Student: Which face of the target does this binder cover? The target is an HTH merR-type domain-containing protein, possibly shown as just one domain, and the binder is an 87-residue minibinder.
Target sequence: MAAVPDLRPLEEVAQLVGVHPTTIRYYLRKGWITRHRKPPLVRWQPVDLDEVIELRRRAGLDQPKSRS
Starting binder sequence: GPEEDDEEDRAEIERVFPSPALRASGLEDLENFREHEREARRSGSPVRALAAAFADIVALVRLPLGDEVARPIARILRRRLRRFAAQ

Computed backbone of the complex, before any changes:
Amino acid sequence: MAAVPDLRPLEEVAQLVGVHPTTIRYYLRKGWITRHRKPPLVRWQPVDLDEVIELRRRAGLDQPKSRS
Amino acid sequence: GPEEDDEEDRAEIERVFPSPALRASGLEDLENFREHEREARRSGSPVRALAAAFADIVALVRLPLGDEVARPIARILRRRLRRFAAQ
């Protein structure tokens, strides 16, 4: 069962997550997020917003520090 | 200089990781950090933006590959971050 991806331009995903677009291109190069367009990697290419959010959550990034 | 530092960091990656796959992955990590360095210089960004890139890379390497791989990468990138801050 595949969820419907929330595809947005790479630059928008980077802005929404709070990282530089280079970071999202790096995730694509490492194969950590799904490619929806063949190389070359460009700033407007489609990227699944929820996939990036989940990747960073699993890595312990973007977590609130409410208990410290 | 900067070119010598880059060559030393690449050589350290090749020395520390005997597997070709791990070497290629580490060189990608280094190149990504170098892209952040160039952007920070171009835009006059504060050092903390580069520190955020450092934290992101280390956390994401550690997740699939563990501390044994992440620790050498963190050492190299932390050294670069310190050199960047000293400029």
């Amino acid at each position: 069962m595949a969820a419907v991806p929330d595809l947005r331009p790479l630059e928008e995903v980077a802005q929404l997550v709070g990282v530089h677009p280079t970071t999202i291109r790096y995730y694509l190069r490492k194969g950590w997020i799904t490619r929806h367009r063949k190389p070359p990697l460009v700033r407007w290419q489609p990227v699944d917003l929820d996939e990036v959010i989940e990747l960073r959550r699993r890595a312990g990034l973007d977590q609130p520090k409410s208990r410290s | 200089g900067p070119e010598e530092d880059d060559e030393e960091d690449r050589a350290e990656i090749e020395r520390v990781f005997p597997s070709p796959a791990l070497r290629a992955s580490g060189l990608e990590d280094l190149e990504n950090f170098r892209e952040h360095e160039r952007e920070a210089r171009r835009s006059g960004s504060p050092v903390r933006a580069l520190a955020a890139a450092f934290a992101d890379i280390v956390a994401l390497v550690r997740l699939p590959l563990g501390d044994e791989v992440a620790r050498p990468i963190a050492r190299i990138l932390r050294r670069r971050l310190r050199r960047f801050a000293a400029q």

Tutor: It covers a mostly helical face. One target helix offers Thr22, Thr23, Tyr26, Tyr27, Arg29 and Lys30; another offers Leu55, Arg56, Arg58 and Ala59. Loop residues Val19, His20, Trp32 and Leu61 fill in around them. So the surface is partly greasy and aromatic, partly positive. The binder meets it with two of its own helices, the second and the third. The structures and the binding outcomes we discuss are all computed by a prediction model; none is measured in a lab.

Student: Let me start on the binder's second helix, with E35R. Glu35 packs against the target's Thr22. Does the edit compromise predicted binding?

Tutor: Yes, predicted binding is compromised, so the parent sequence stays as it is. The model finds no placement for Arg35 that it trusts, so new contacts can't be read. A likely reason is charge: the edit puts a positive side chain where the target already has Arg29 and Lys30 nearby.

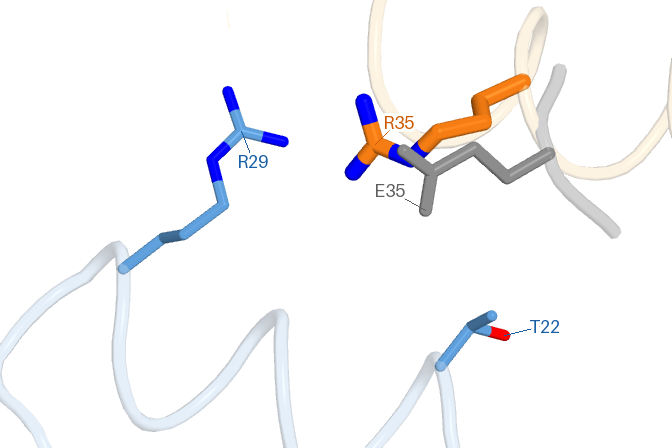
Close-up of E35R, with the target's Thr22 and Arg29. Only one of the repeated predictions is pictured each time, with dashes for its possible hydrogen bonds; a bond that most other predictions lack is treated as absent in the text.

Student: Next is E28W, on the same helix. Glu28 lies against the target's Lys30. In which direction does the edit push predicted binding?

Tutor: Downward, and the parent sequence is kept. The pose for Trp28 is too uncertain to interpret. Still, tryptophan is bulky and uncharged, so the edit probably gives up a favorable negative charge beside a positive lysine.

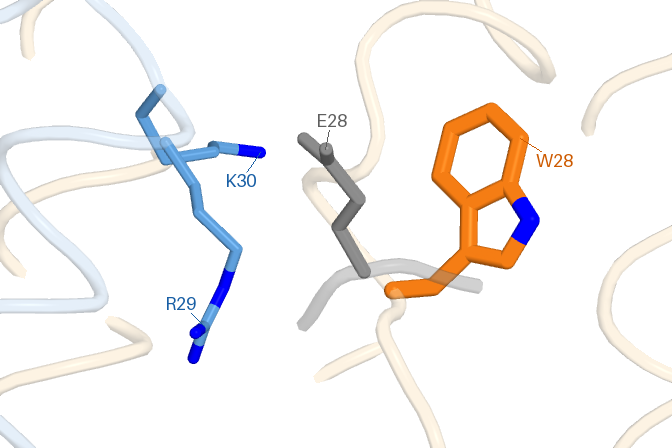
Close-up of E28W, laid onto the earlier design's pose, with the target's Arg29 and Lys30.

Student: Now E39D, further along that helix. Glu39 packs on the target's His20. Does the E39D variant bind the target more tightly than the parent sequence, as predicted?

Tutor: No, predicted binding is essentially unchanged, and the edit isn't carried forward. Asp39 still packs on His20 and adds a hydrogen bond to Thr22. Both side chains are acidic and differ only in length, which may be why so little changes. The extra hydrogen bond brings no visible gain.

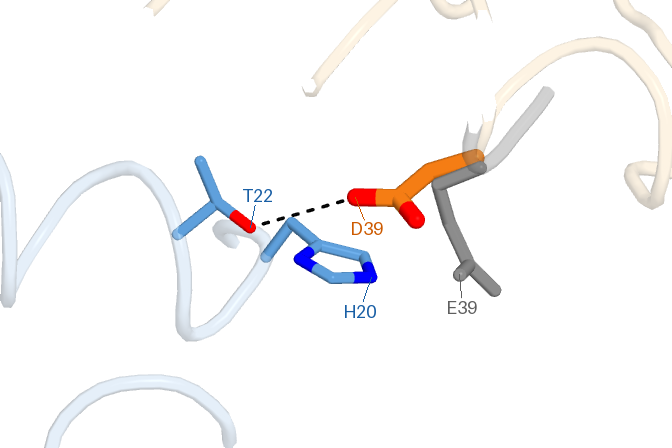
Close-up of E39D, with the target's His20 and Thr22.

Student: Let me move to the binder's third helix and V61M. Val61 only grazes the target's Tyr26 and Trp32. Suppose Met61 were present: would this become a poorer binder in the model's view?

Tutor: Yes, a poorer one by prediction, so Val61 stays. No reliable pose comes with Met61. Methionine is longer than valine, and the extra length may be hard to accommodate here, but the contacts don't settle the matter.

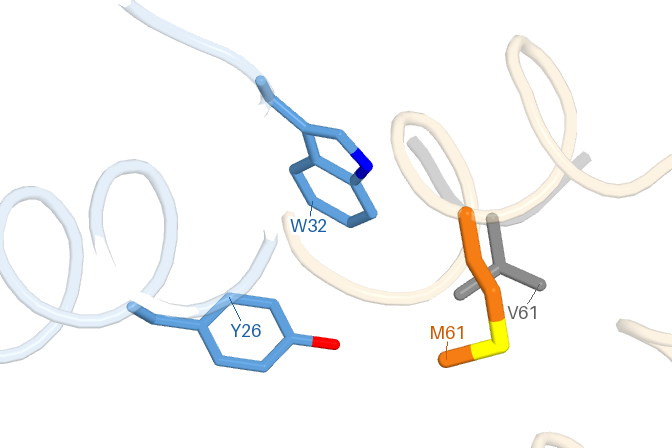
Close-up of V61M, with the target's Tyr26 and Trp32.

Student: What about A55V, earlier on the third helix? Ala55 has only slight contact with the target's Leu61. Tell me if this one compromises predicted binding.

Tutor: It doesn't; it is predicted to strengthen it, and Val55 joins the parent sequence. Yet Val55 still makes only slight contact with Leu61, so the listed contacts don't explain the gain. Valine does offer a little more greasy surface than alanine, which may help beside a leucine.

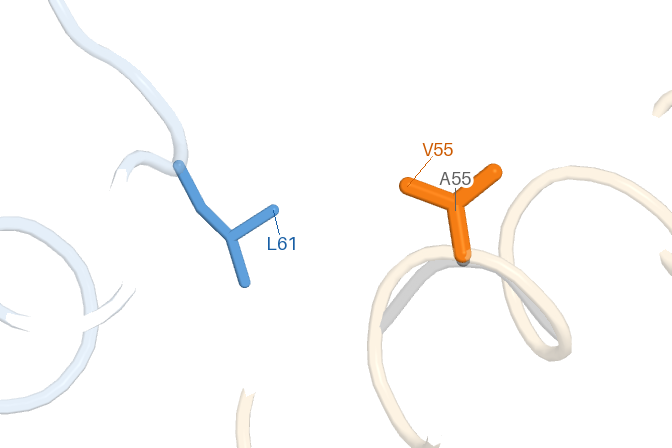
Close-up of A55V, with the target's Leu61.

Student: With Val55 in place, consider L60N on the third helix. Leu60 touches a whole cluster on the target: Tyr27, Trp32, Leu55, Ala59 and Leu61. Which way does predicted binding go?

Tutor: Downward, and by a large margin. Leu60 is retained. The model offers no dependable position for Asn60. The likely trouble is polarity: asparagine is a poor match for a largely greasy cluster that leucine suits well.

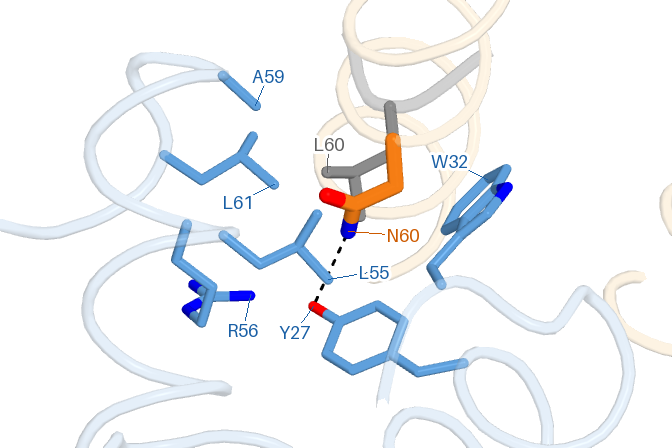
Close-up of L60N, with the target's Tyr27, Trp32, Leu55, Arg56, Ala59 and Leu61.

Student: Back to the second helix for H36Q. His36 makes a hydrogen bond to the target's Thr23. Is the variant predicted to bind more tightly than the parent sequence?

Tutor: No, the prediction is essentially level, and His36 stays. Gln36 keeps the hydrogen bond to Thr23 and also packs on Thr22. Both side chains are polar and can hydrogen-bond, which probably explains why the swap is tolerated.

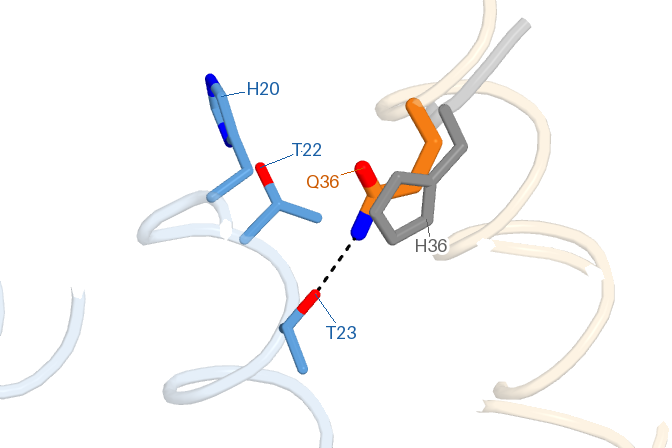
Close-up of H36Q, with the target's His20, Thr22 and Thr23.

Student: I'd like to return to position 35, this time with E35Y. In the current parent sequence, Glu35 packs on the target's Thr22 and also forms a salt bridge with its Arg29. Would Tyr35 make a poorer binder, according to the predictions?

Tutor: Yes, a much poorer one, so Glu35 remains. Nothing firm can be said about where Tyr35 sits. Tyrosine is normally uncharged, so it can't replace the salt bridge to Arg29, and that loss is a reasonable suspect.

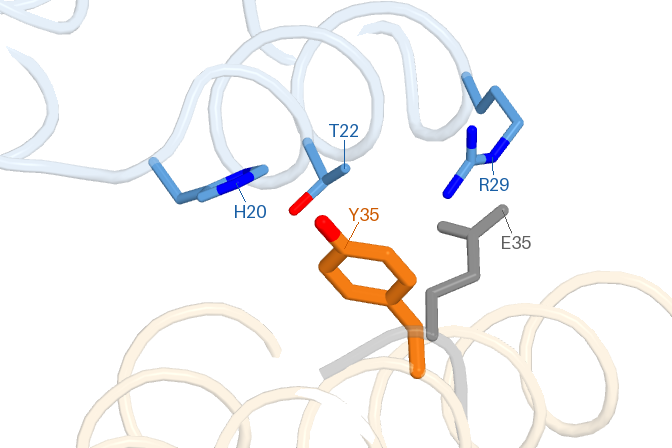
Close-up of E35Y, with the target's His20, Thr22 and Arg29.

Student: Then N32M, one turn earlier on that helix. Asn32 packs on the target's Tyr26. Does the edit compromise binding in the model?

Tutor: Yes, the predicted binding is weaker, and Asn32 is kept. Met32 actually keeps the packing on Tyr26 and adds some on Thr22. The contacts therefore don't explain the loss. It is a useful caution: more contact doesn't always mean a better prediction.

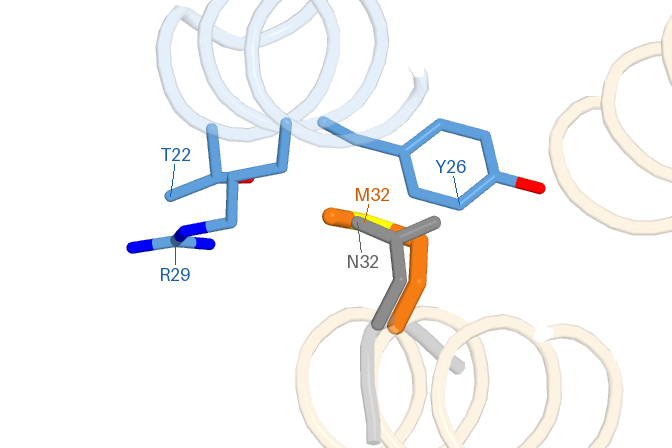
Close-up of N32M, with the target's Thr22, Tyr26 and Arg29.

Student: Let me try position 60 again, with L60R. Leu60 still sits against the target's Tyr27, Trp32, Leu55, Ala59 and Leu61. In which direction does Arg60 push predicted binding?

Tutor: Downward again, and far down. The parent sequence doesn't change. The model can't place Arg60 with confidence. A charged side chain is costly to bury among greasy neighbors, and that is the probable problem.

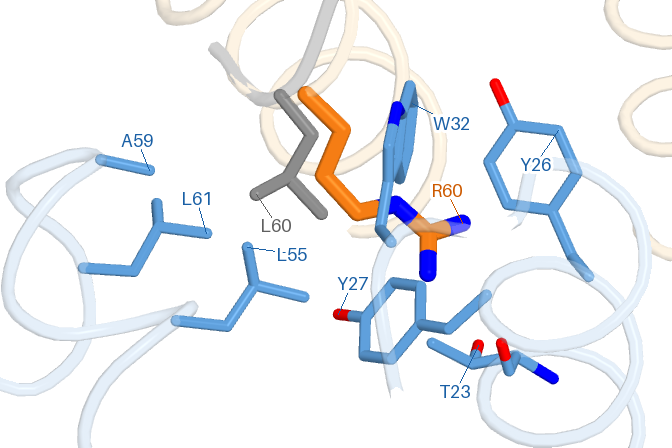
Close-up of L60R, laid onto the earlier design's pose, with the target's Thr23, Tyr26, Tyr27, Trp32, Leu55, Ala59 and Leu61.

Student: If polarity is the issue, L60F is an interesting test, because phenylalanine is greasy too. It would replace the same leucine contacts with Tyr27, Trp32, Leu55, Ala59 and Leu61. Is this variant predicted to bind more tightly than the parent sequence?

Tutor: No; predicted binding is far weaker, and Leu60 stays. Once more, the pose is not one to trust. Since phenylalanine is greasy, polarity can't be the whole story at this position. Its larger, flat ring may simply not fit the space that leucine fills.

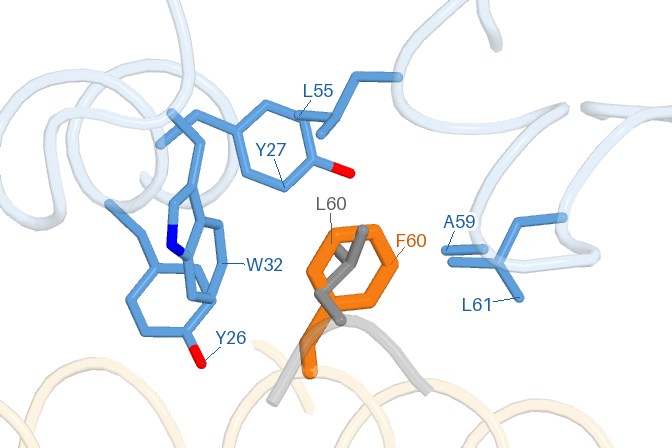
Close-up of L60F, with the target's Tyr26, Tyr27, Trp32, Leu55, Ala59 and Leu61.

Student: And L60K? Lysine has a long greasy stretch but ends in a positive charge. It would take over from Leu60 against the same five target residues. Would the binder become a poorer one, as modelled?

Tutor: Yes, much poorer, and the edit is dropped. No trustworthy contacts come with Lys60. The charge is the likely obstacle, as with arginine: the cluster is greasy, and the target's nearby Arg56 is positive as well.

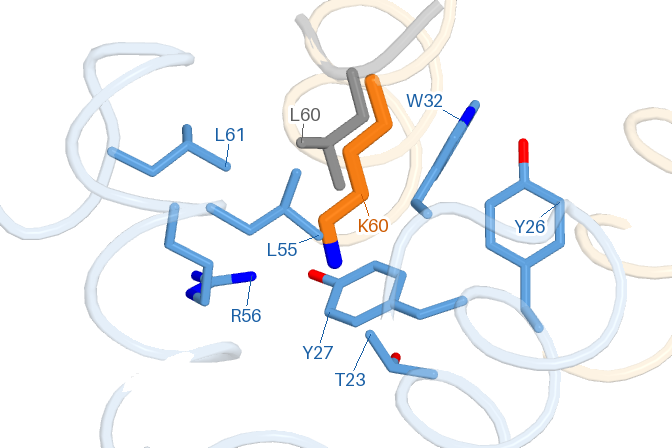
Close-up of L60K, laid onto the earlier design's pose, with the target's Thr23, Tyr26, Tyr27, Trp32, Leu55, Arg56 and Leu61.

Student: Now S25M, near the start of the second helix. Ser25 hydrogen-bonds to the target's Lys30, through its backbone and through its side chain. Does the edit compromise predicted binding?

Tutor: Yes, severely, so Ser25 is retained. The model gives no clear view of how Met25 would sit. Methionine has no hydroxyl group, so it can't be expected to replace the side chain's hydrogen bond to Lys30. That probably accounts for at least part of the drop.

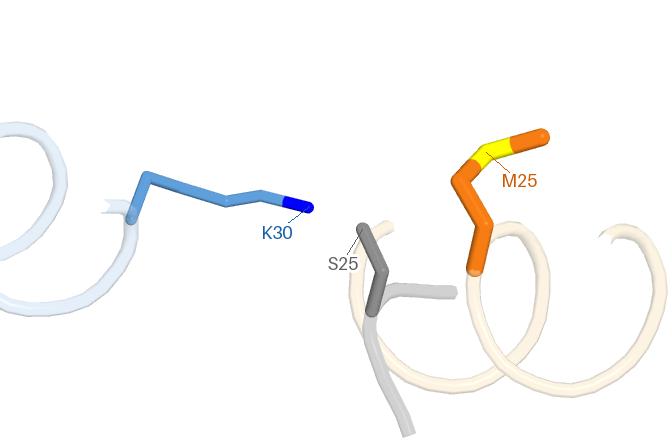
Close-up of S25M, with the target's Lys30.

Student: One more look at position 35, with E35M. Glu35 packs on the target's Thr22 and pairs with its Arg29. Which way does predicted binding move with Met35?

Tutor: Downward, though not as steeply as with tyrosine. Glu35 stays. The placement of Met35 is again unreliable. Methionine is uncharged, so losing the salt bridge to Arg29 is the natural suspicion, in line with the other two replacements tried here.

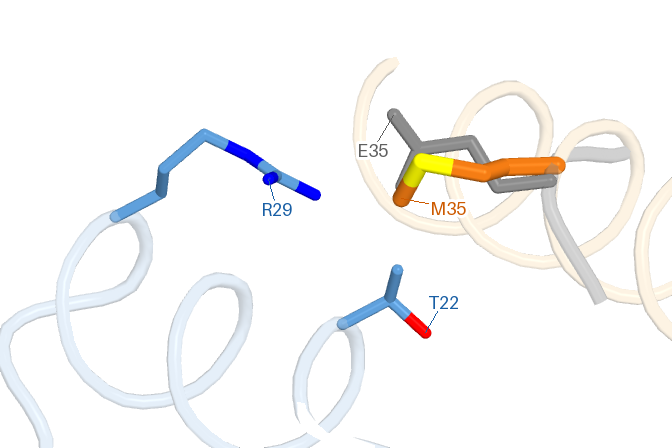
Close-up of E35M, with the target's Thr22 and Arg29.

Student: On the third helix there is also P64K. Pro64 packs on the target's Trp32, and the target's positive Arg58 is not far off. Is the P64K variant predicted to bind more tightly than the parent sequence?

Tutor: Yes, far more tightly, and Lys64 joins Val55 in the parent sequence. The contacts don't explain it: Lys64 packs on Trp32 just as proline does, and its charge lies close to Arg58, which should count against it. One possible reason lies within the binder, since proline generally suits the middle of a helix poorly and lysine suits it well.

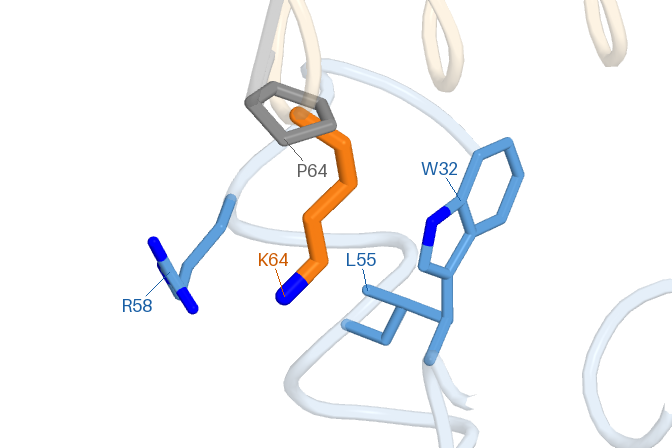
Close-up of P64K, with the target's Trp32, Leu55 and Arg58.

Student: With Lys64 in place, take L60V. Leu60 now packs on the target's Tyr27, Trp32, Leu55 and Ala59. Suppose valine were there instead: a poorer binder, by prediction?

Tutor: No, about as good as before, so Leu60 is kept. Val60 still packs on Tyr27, Trp32 and Leu55 but no longer on Ala59, while the binder's Leu65 now packs on Trp32. Valine is greasy like leucine and only slightly smaller, which likely makes it an acceptable substitute.

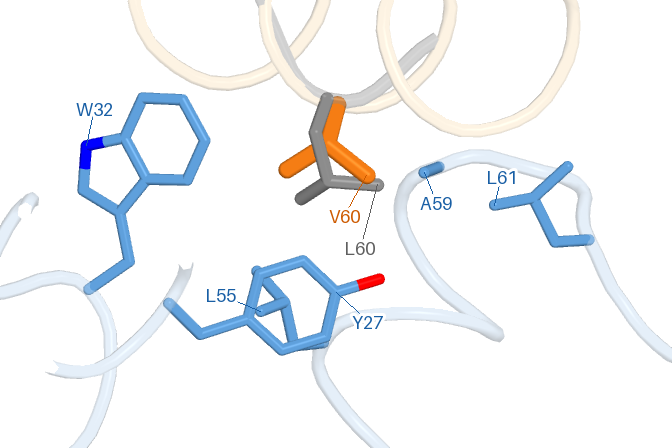
Close-up of L60V, with the target's Tyr27, Trp32, Leu55, Ala59 and Leu61.

Student: So which sequence do we end with?

Tutor: The one carrying A55V and P64K, the best of all by prediction and far ahead of the start.
Final binder sequence: GPEEDDEEDRAEIERVFPSPALRASGLEDLENFREHEREARRSGSPVRALAAAFVDIVALVRLKLGDEVARPIARILRRRLRRFAAQ

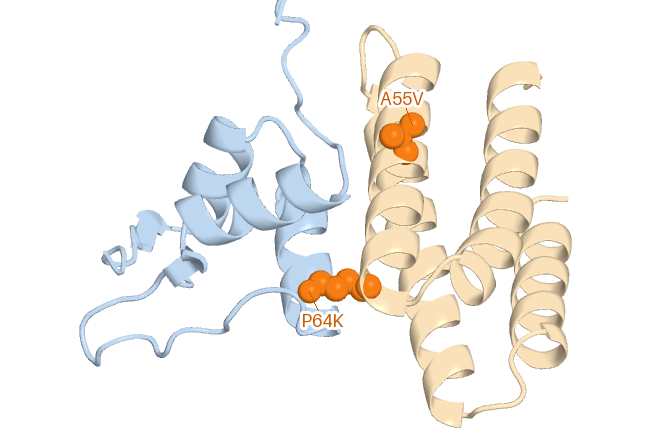
The whole final complex, with the target in pale blue, the binder in pale orange, and the side chains that differ from the start as orange spheres.

Student: What does this target want from a binder, then?

Tutor: The predictions favor a greasy, mid-sized, branched side chain at position 60, facing Tyr27, Trp32 and Leu55. Leucine and valine do about equally well there, while polar, charged or bulky aromatic replacements do badly. On the second helix, they favor glutamate at 35, near Arg29, and serine at 25, beside Lys30. Glutamate also beats tryptophan at 28. Positions 36 and 39 are more forgiving, at least toward similar side chains: glutamine for histidine, aspartate for glutamate.

Student: And the positions with less clear reasons?

Tutor: Keep asparagine at 32 and valine at 61 rather than methionine. Valine at 55 and lysine at 64 are favored, but their contacts don't show why. Asp29 and Asp56, which form salt bridges with Lys30 and Arg56, look useful in the model, as does the packing by Ile57, Ala59 and Leu63, but no edit tests any of them. Above all, avoid placing charge in the greasy cluster, or giving up negative charge beside the target's arginines and lysine.